# Mutating a minibinder against an Hsp90 activator homologue

The target is Activator of Hsp90 ATPase homologue 1/2-like C-terminal domain-containing protein.

Target sequence: MENTALRLEASKSFDVSVGELYKAWNTPEALKEWWQPSGSKLKSVELDVKEGGTFKYEFEGKDGETSVVITGEYQEVKENEKLAYSWNWNIPNSEVKEAEHELTVIFVAKGEGSEIKVTQENFENEESINPHQEGWDKALNDLHSYLSK

Starting binder sequence: SRRERLKRIKRMIKRVLSRKEPISREEFNELIAPLYYMMWGEPDAADELRRLLRERGGMDPREFFEKVYDILERFEEKVEREEEEEEE

Predicted starting complex, target first:
């Protein structure tokens, strides 16, 4: 069935192997260097990359505050091929949060290079889609720059 | 673009402020999350929004959105200047 539900897709090609791409996505120190959605600095990364494992990202705000927390649970982990996990975005110490989304990340080997495809689903409204789309487009550009060094 | 995103946010807020009905808690929460997400990467604006959120228990939703609109106007001027400087 063609899905017309509220969702986004983002993709990008890379000149590095799928193994290198997958590692950059799942290494806390790499994430802290490349992943700066909207220019925000990632200050803390906790990952347990296995089915049933959890993750937590904390982004820096002013004066040492945490501006955003993202958490989730891995539902599917196929090394160098696929990640599927829940995605819970919130502003700490407030009632503001998005509903739980689902993220699917596909890694594809392309000769000597690679490609990533990110899908995010279960948006509550259309207003939320474009900001997340722009964030992922920027994130993939930042990842490309990181891996091209 | 950052400018297009800000225009969309301002249109959303103007629409909310033009209605006569009270803004429900559910509507408030549905509108604030994407708004904050759009402002998140601009630390000064995001910080101001977080301060307003901490005051929310005593603030009417309409008053809240009016204050956010003021933040966006100041922020829009900053973003336009920064984008012009990057194009030089």

However plausible they seem, all structures and binding effects here are computed, not measured.

1. Does I32M+D47E+R56K send predicted binding up or down, or leave it flat? Down. Originally, binder I32 rests against target V96, R56 forms a salt bridge with target E95, and D47 lies by target K62 and E65. A longer acid might aggravate repulsion from E65, but the candidate cannot be placed reliably. The starting design remains the template, the best design so far.

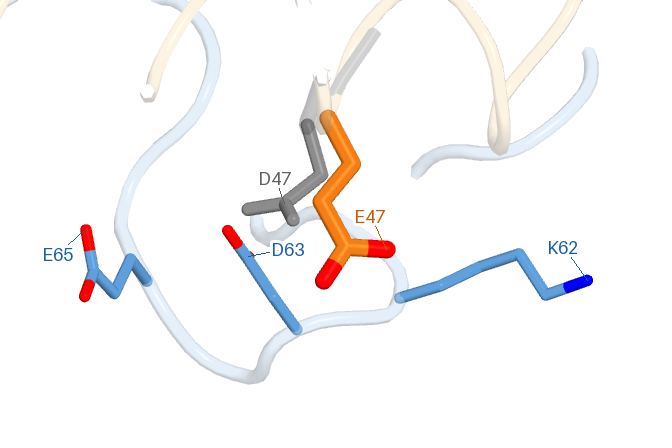
D47E beside target K62, D63 and E65, with the old side chain gray, the new one orange and target residues blue. Each close-up shows one of several predicted models, with close polar atoms joined by dashes; a bond that most other predictions lack is treated as absent in the text.

2. With I32L+Y37E+G41A, would the modelled complex be more or less stable? Far less stable. No dependable arrangement emerges. The ring of binder Y37 lies against target W89, P131 and H132, so putting a charge in that largely nonpolar patch is a likely cost.

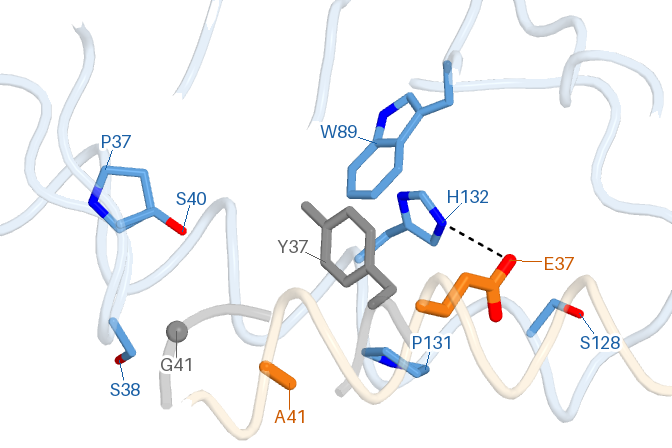
Y37E+G41A near target P37, S38, W89 and H132.

3. Does W40L make this a weaker binder in the prediction? No, a stronger one. Binder W40, in a loop, contacts target P37, F59 and V68 and hydrogen-bonds to S40 and S67. Leucine meets target P37 and S67, and the binder shifts, bringing its M12 against target P131 and E134 and its E27 against target N125. The smaller side chain may allow a better overall fit. This becomes the template.

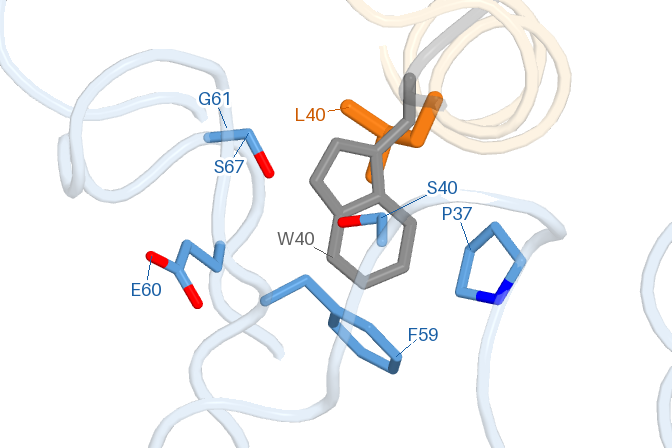
W40L near target P37, S40, F59 and S67, with the old binder laid onto the new pose.

4. Is N29S+E30N+R50N predicted to improve or worsen binding? Worsen it greatly. Binder E30 hydrogen-bonds to target H101 and S128 and the backbone of E124 and N125. The shorter, neutral asparagine loses this network, probably a major cost, although binder R50's salt bridge to target E65 also disappears.

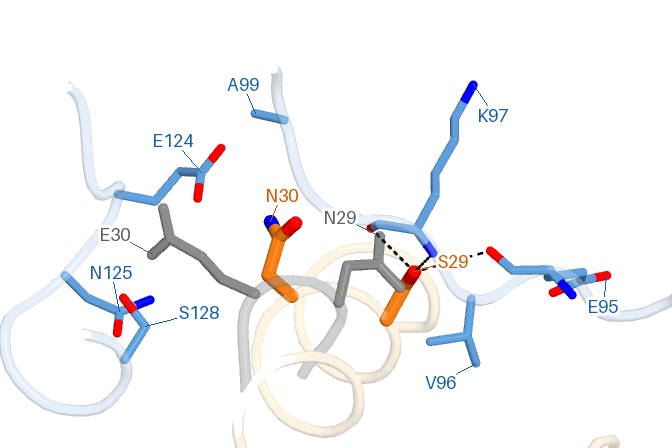
N29S+E30N near target V96, K97, E124, N125 and S128.

5. Is E27Y+F28R+L31N a gain or a loss for computed binding? Seemingly a loss. Binder Y27 reaches target E127 and R28 pairs with target E95, but N31 gives up leucine's packing against target S128 and P131. That lost nonpolar contact may outweigh the additions.

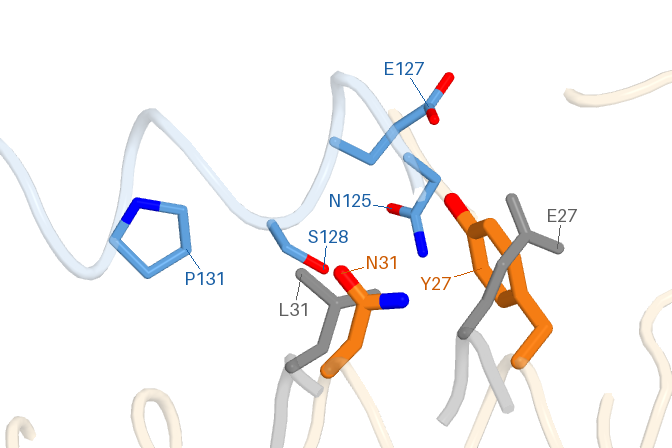
E27Y+L31N beside target N125, E127, S128 and P131.

6. Should I expect L40Y+G41P+R54F to leave binding intact or change it? Expect a change, much for the worse. In the template, binder G41 makes a backbone hydrogen bond with target S38, and R54 pairs with target E65. Proline could distort the loop, tyrosine restores bulk at 40, and phenylalanine removes a charge. Without a trustworthy structure, the cause stays open.

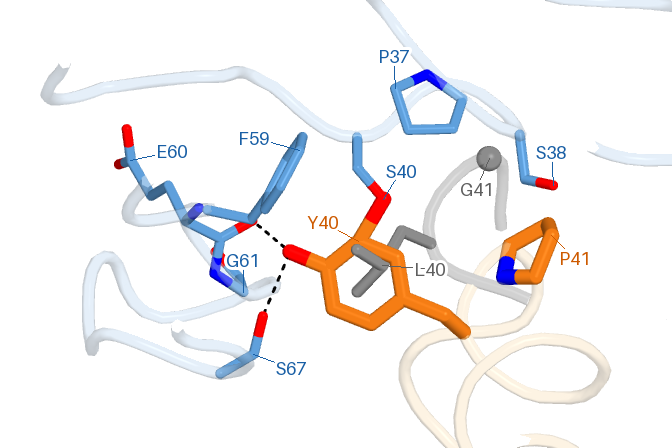
L40Y+G41P near target P37, S38, S40 and F59.

7. Up, down or flat: where does M12S+G41D+R50F take predicted binding? Sharply down. Placement is uncertain, but serine probably sacrifices binder M12's contact with target P131 and E134, and F50 cannot pair with target E65. Aspartate may also crowd the loop where glycine approaches target S38.

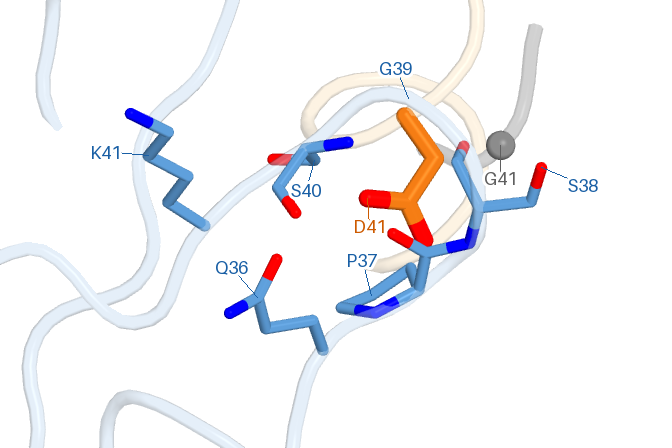
G41D near target P37, S38 and S40, with the candidate laid onto the template's pose.

8. If Y36A+M38L+R50L went in, would the complex be more or less stable? About equally stable, by prediction. Binder position 36 trades target S67 and I91 for W89, position 38 loses target E134, and position 50 swaps its salt bridge for contact with target S67 and P92. The binder shifts and its R11 pairs with target E127, perhaps compensating. The template stays.

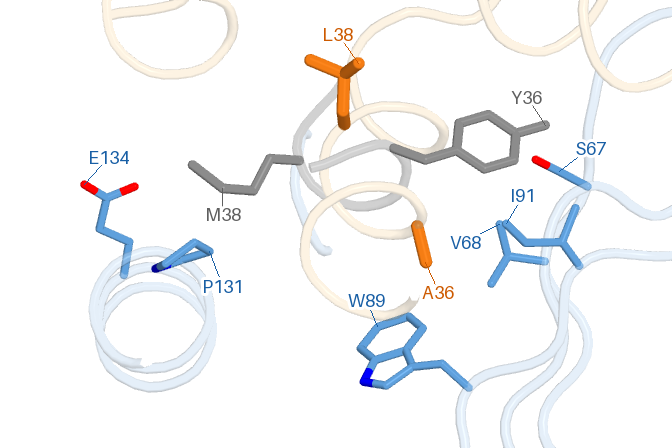
Y36A+M38L near target V68, W89, I91 and E134.

9. Does A33L weaken predicted binding? Yes. Binder A33 sits against target W89 and I91, and leucine additionally reaches N90, V96 and E98. However, binder E30 loses its backbone hydrogen bond to target H132 and approaches the like-charged target E98. The extra bulk seems to disturb how this helix sits.

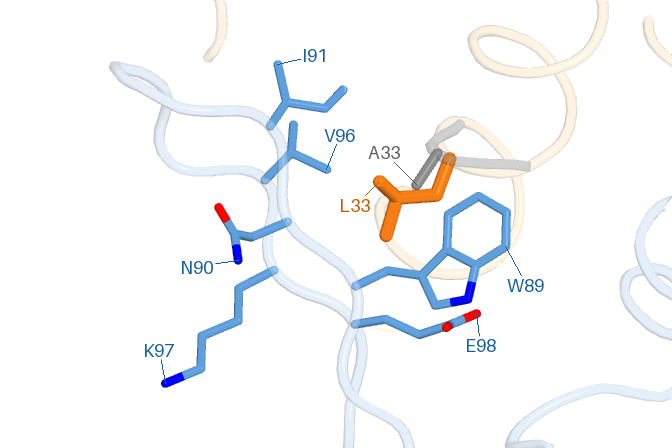
A33L among target W89, I91, V96 and E98.

10. Can you tell me whether P43Y improves or worsens modelled binding? It worsens it. Binder P43 only grazes target K62, whereas tyrosine spreads over target S40, E60, G61 and K62. Elsewhere, binder M12, E30 and L31 lose contacts with target E134, H132 and P131 respectively, suggesting that a local gain costs fit across the interface.

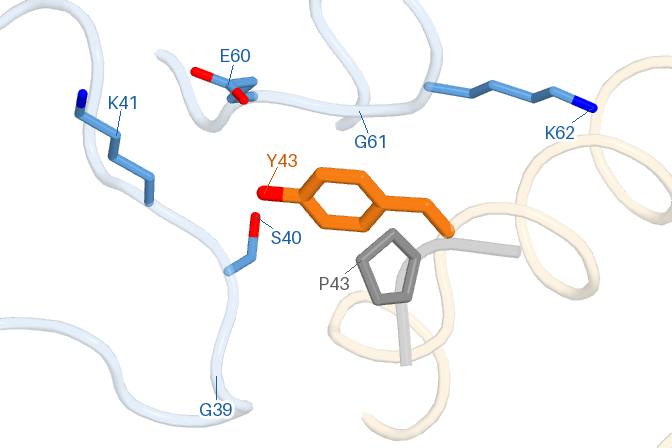
P43Y beside target S40, E60, G61 and K62.

11. Would you call E26D+Y36I+Y37S a gain or a loss? Seemingly a heavy loss in predicted binding. Binder Y37 hydrogen-bonds to target W35 and nestles among target P37, F59 and W89. Serine probably cannot fill that space, though position 36 also loses its ring and no reliable complex shows the consequences.

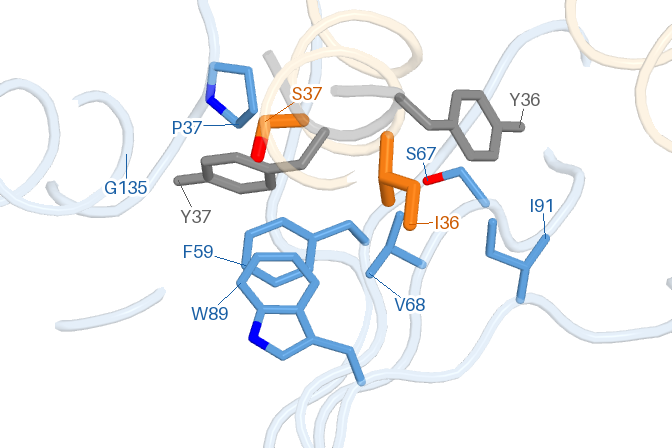
Y36I+Y37S near target P37, F59, W89 and I91, with the candidate laid onto the template's pose.

12. Should I expect Y36F to preserve binding or change it? The prediction is a large change for the worse. Binder Y36 contacts target S67, V68 and I91, and removing just its hydroxyl leaves the docking uncertain. The template shows no hydrogen bond from that group to the target, so the contacts do not explain this.

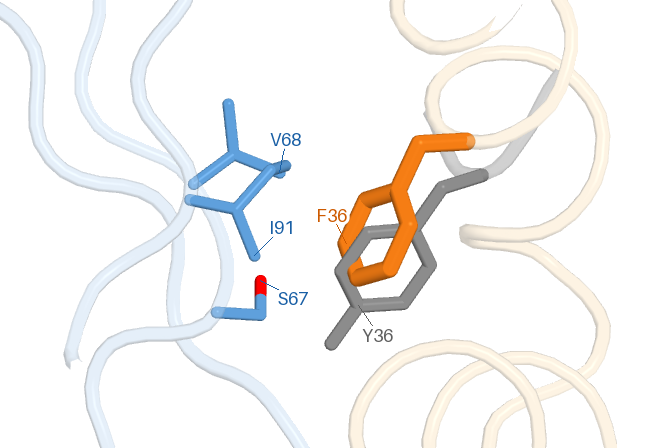
Y36F beside target S67, V68 and I91.

13. Is computed binding up, down or flat with R5Y+R8A+R50L? Down. Binder position 5 moves from target S38 to K138, A8 has no lasting contact, and L50 forfeits the salt bridge to target E65. Since candidate 8 tolerates R50L, that bridge is an incomplete explanation. Contacts lost at binder M12, E30 and L31 may contribute.

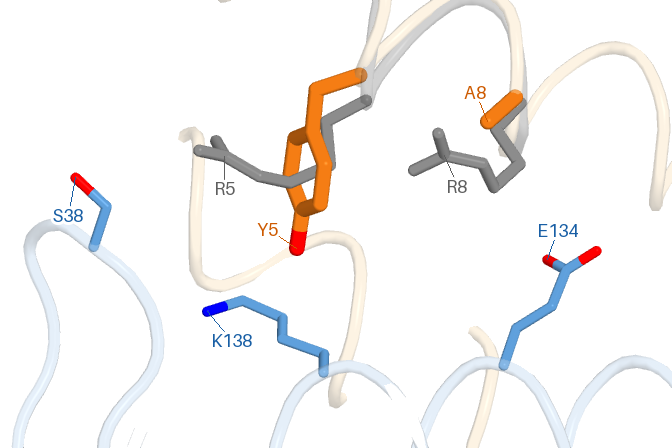
R5Y+R8A near target S38, E134 and K138.

14. Would R15E+Y36H+L40M make the modelled complex more or less stable? Much less stable. Binder E15 could repel the nearby target E127, histidine offers a more polar ring to target V68 and I91, and methionine alters the fit at target P37. With no convincing placement, these remain guesses.

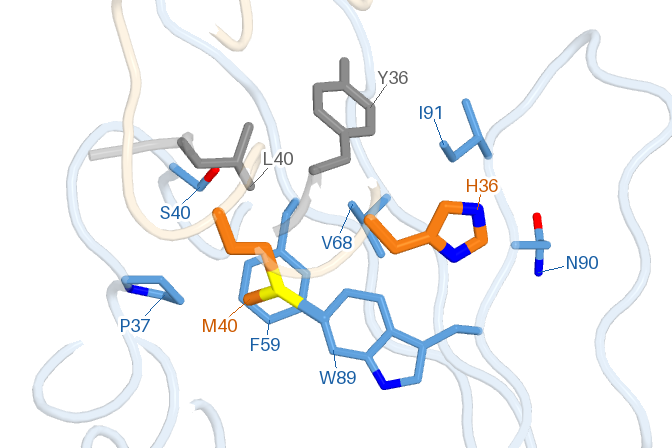
Y36H+L40M near target P37, F59, V68 and I91.

15. Does P34T+Y37F+P43Y give a weaker binder? No, a stronger one is predicted. Binder T34 keeps proline's contacts with target P131 and H132 while adding hydrogen bonds to S128 and H132. Binder F37 loses the bond to target W35 but retains a ring against target P37 and W89, and its backbone bonds to target S38. Binder Y43 covers target E60, G61 and K62. P43Y alone is unfavorable, so its companions probably matter. All three enter the template.

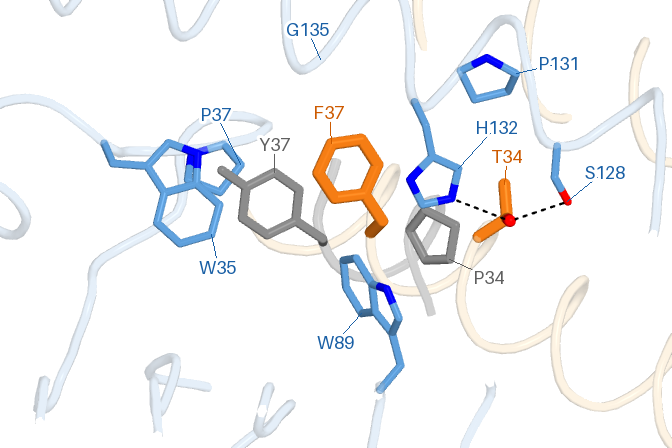
P34T+Y37F among target W35, P37, W89, S128 and H132.

16. Does N29L+L31D+D47E improve or worsen expected binding? It worsens it considerably. Binder position 29 loses target K97, and E47 sits near the like-charged target E65. Although binder D31 hydrogen-bonds to target N125, binder R19, E27 and E30 all lose their bonds to it. Repulsion and this disrupted network are plausible causes.

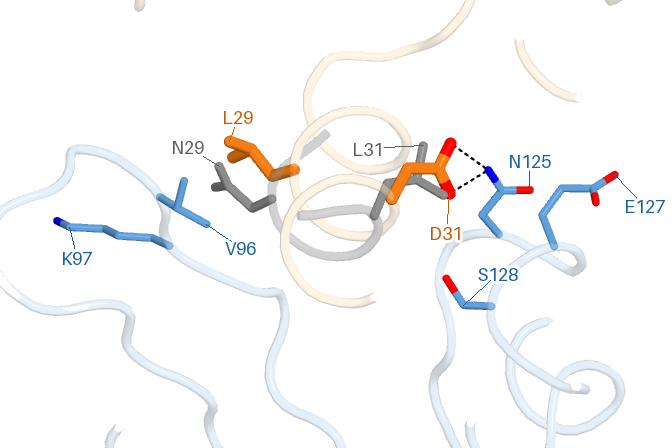
N29L+L31D near target V96, K97, N125 and E127.

17. Is R15K a gain or a loss for predicted binding? Seemingly a wash. Binder R15 only brushes target E127, while lysine makes firmer contact. Both offer a positive charge, which may explain the similarity. The template keeps arginine.

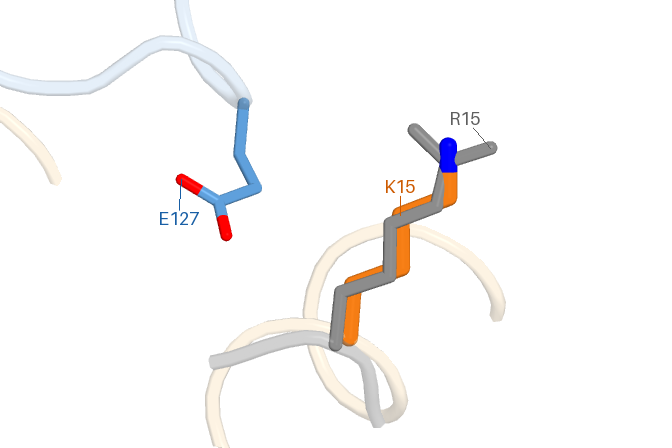
R15K beside target E127.

18. Should I expect E26R+Y36F+D47A to leave binding as it is or change it? Expect a change for the better. Binder R26 replaces an acid beside target E124 and forms a salt bridge. Binder A47 still touches target K62 while removing a negative charge from the vicinity of target E65. Binder F36 keeps target I91 but loses V68. Better charge matching may be responsible, and Y36F, so costly alone earlier, is either tolerated or offset here. All three are kept.

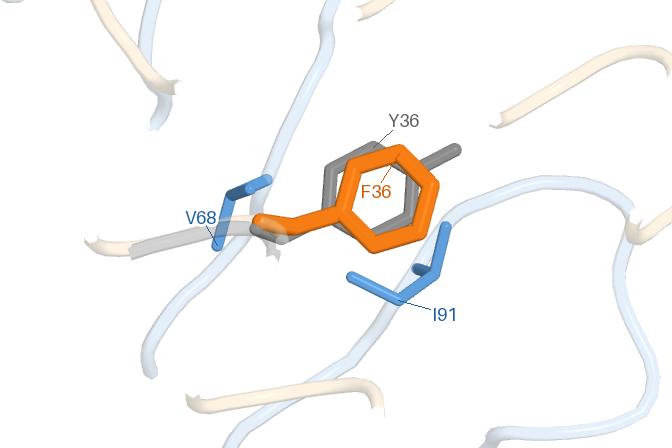
Y36F beside target V68 and I91.

Candidate 18 is the best overall. It carries E26R+P34T+Y36F+Y37F+W40L+P43Y+D47A and is predicted to bind far better than the start, with a confidently modelled interface.

Final binder sequence: SRRERLKRIKRMIKRVLSRKEPISRREFNELIATLFFMMLGEYDAAAELRRLLRERGGMDPREFFEKVYDILERFEEKVEREEEEEEE

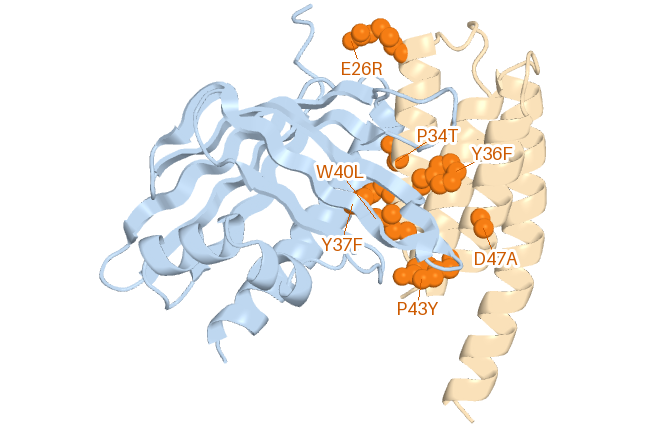
The whole final complex, with the target pale blue, the binder pale orange and side chains that differ from the start as orange spheres.

What does this target want from a binder? The predictions favor an interface carried by the binder's second helix, with a small A33 and aromatic rings at 36 and 37 against the patch formed by target P37, W89 and I91. Alongside, binder E30 and T34 supply hydrogen bonds around target H101, N125, S128 and H132. In the following binder loop, leucine is preferred to tryptophan at 40, the only improvement isolated to one mutation, and glycine at 41 lets the backbone meet target S38. At the rim, the favored design sets arginines 26, 50 and 56 against target E124, E65 and E95, with a neutral residue at 47.

The predictions disfavor leucine at binder 33, as well as combinations that remove the ring at 37, shorten E30, replace G41, make 31 polar or put glutamate at 47. Y36F and P43Y call for caution: each lowers predicted binding alone, yet appears in a favored combination.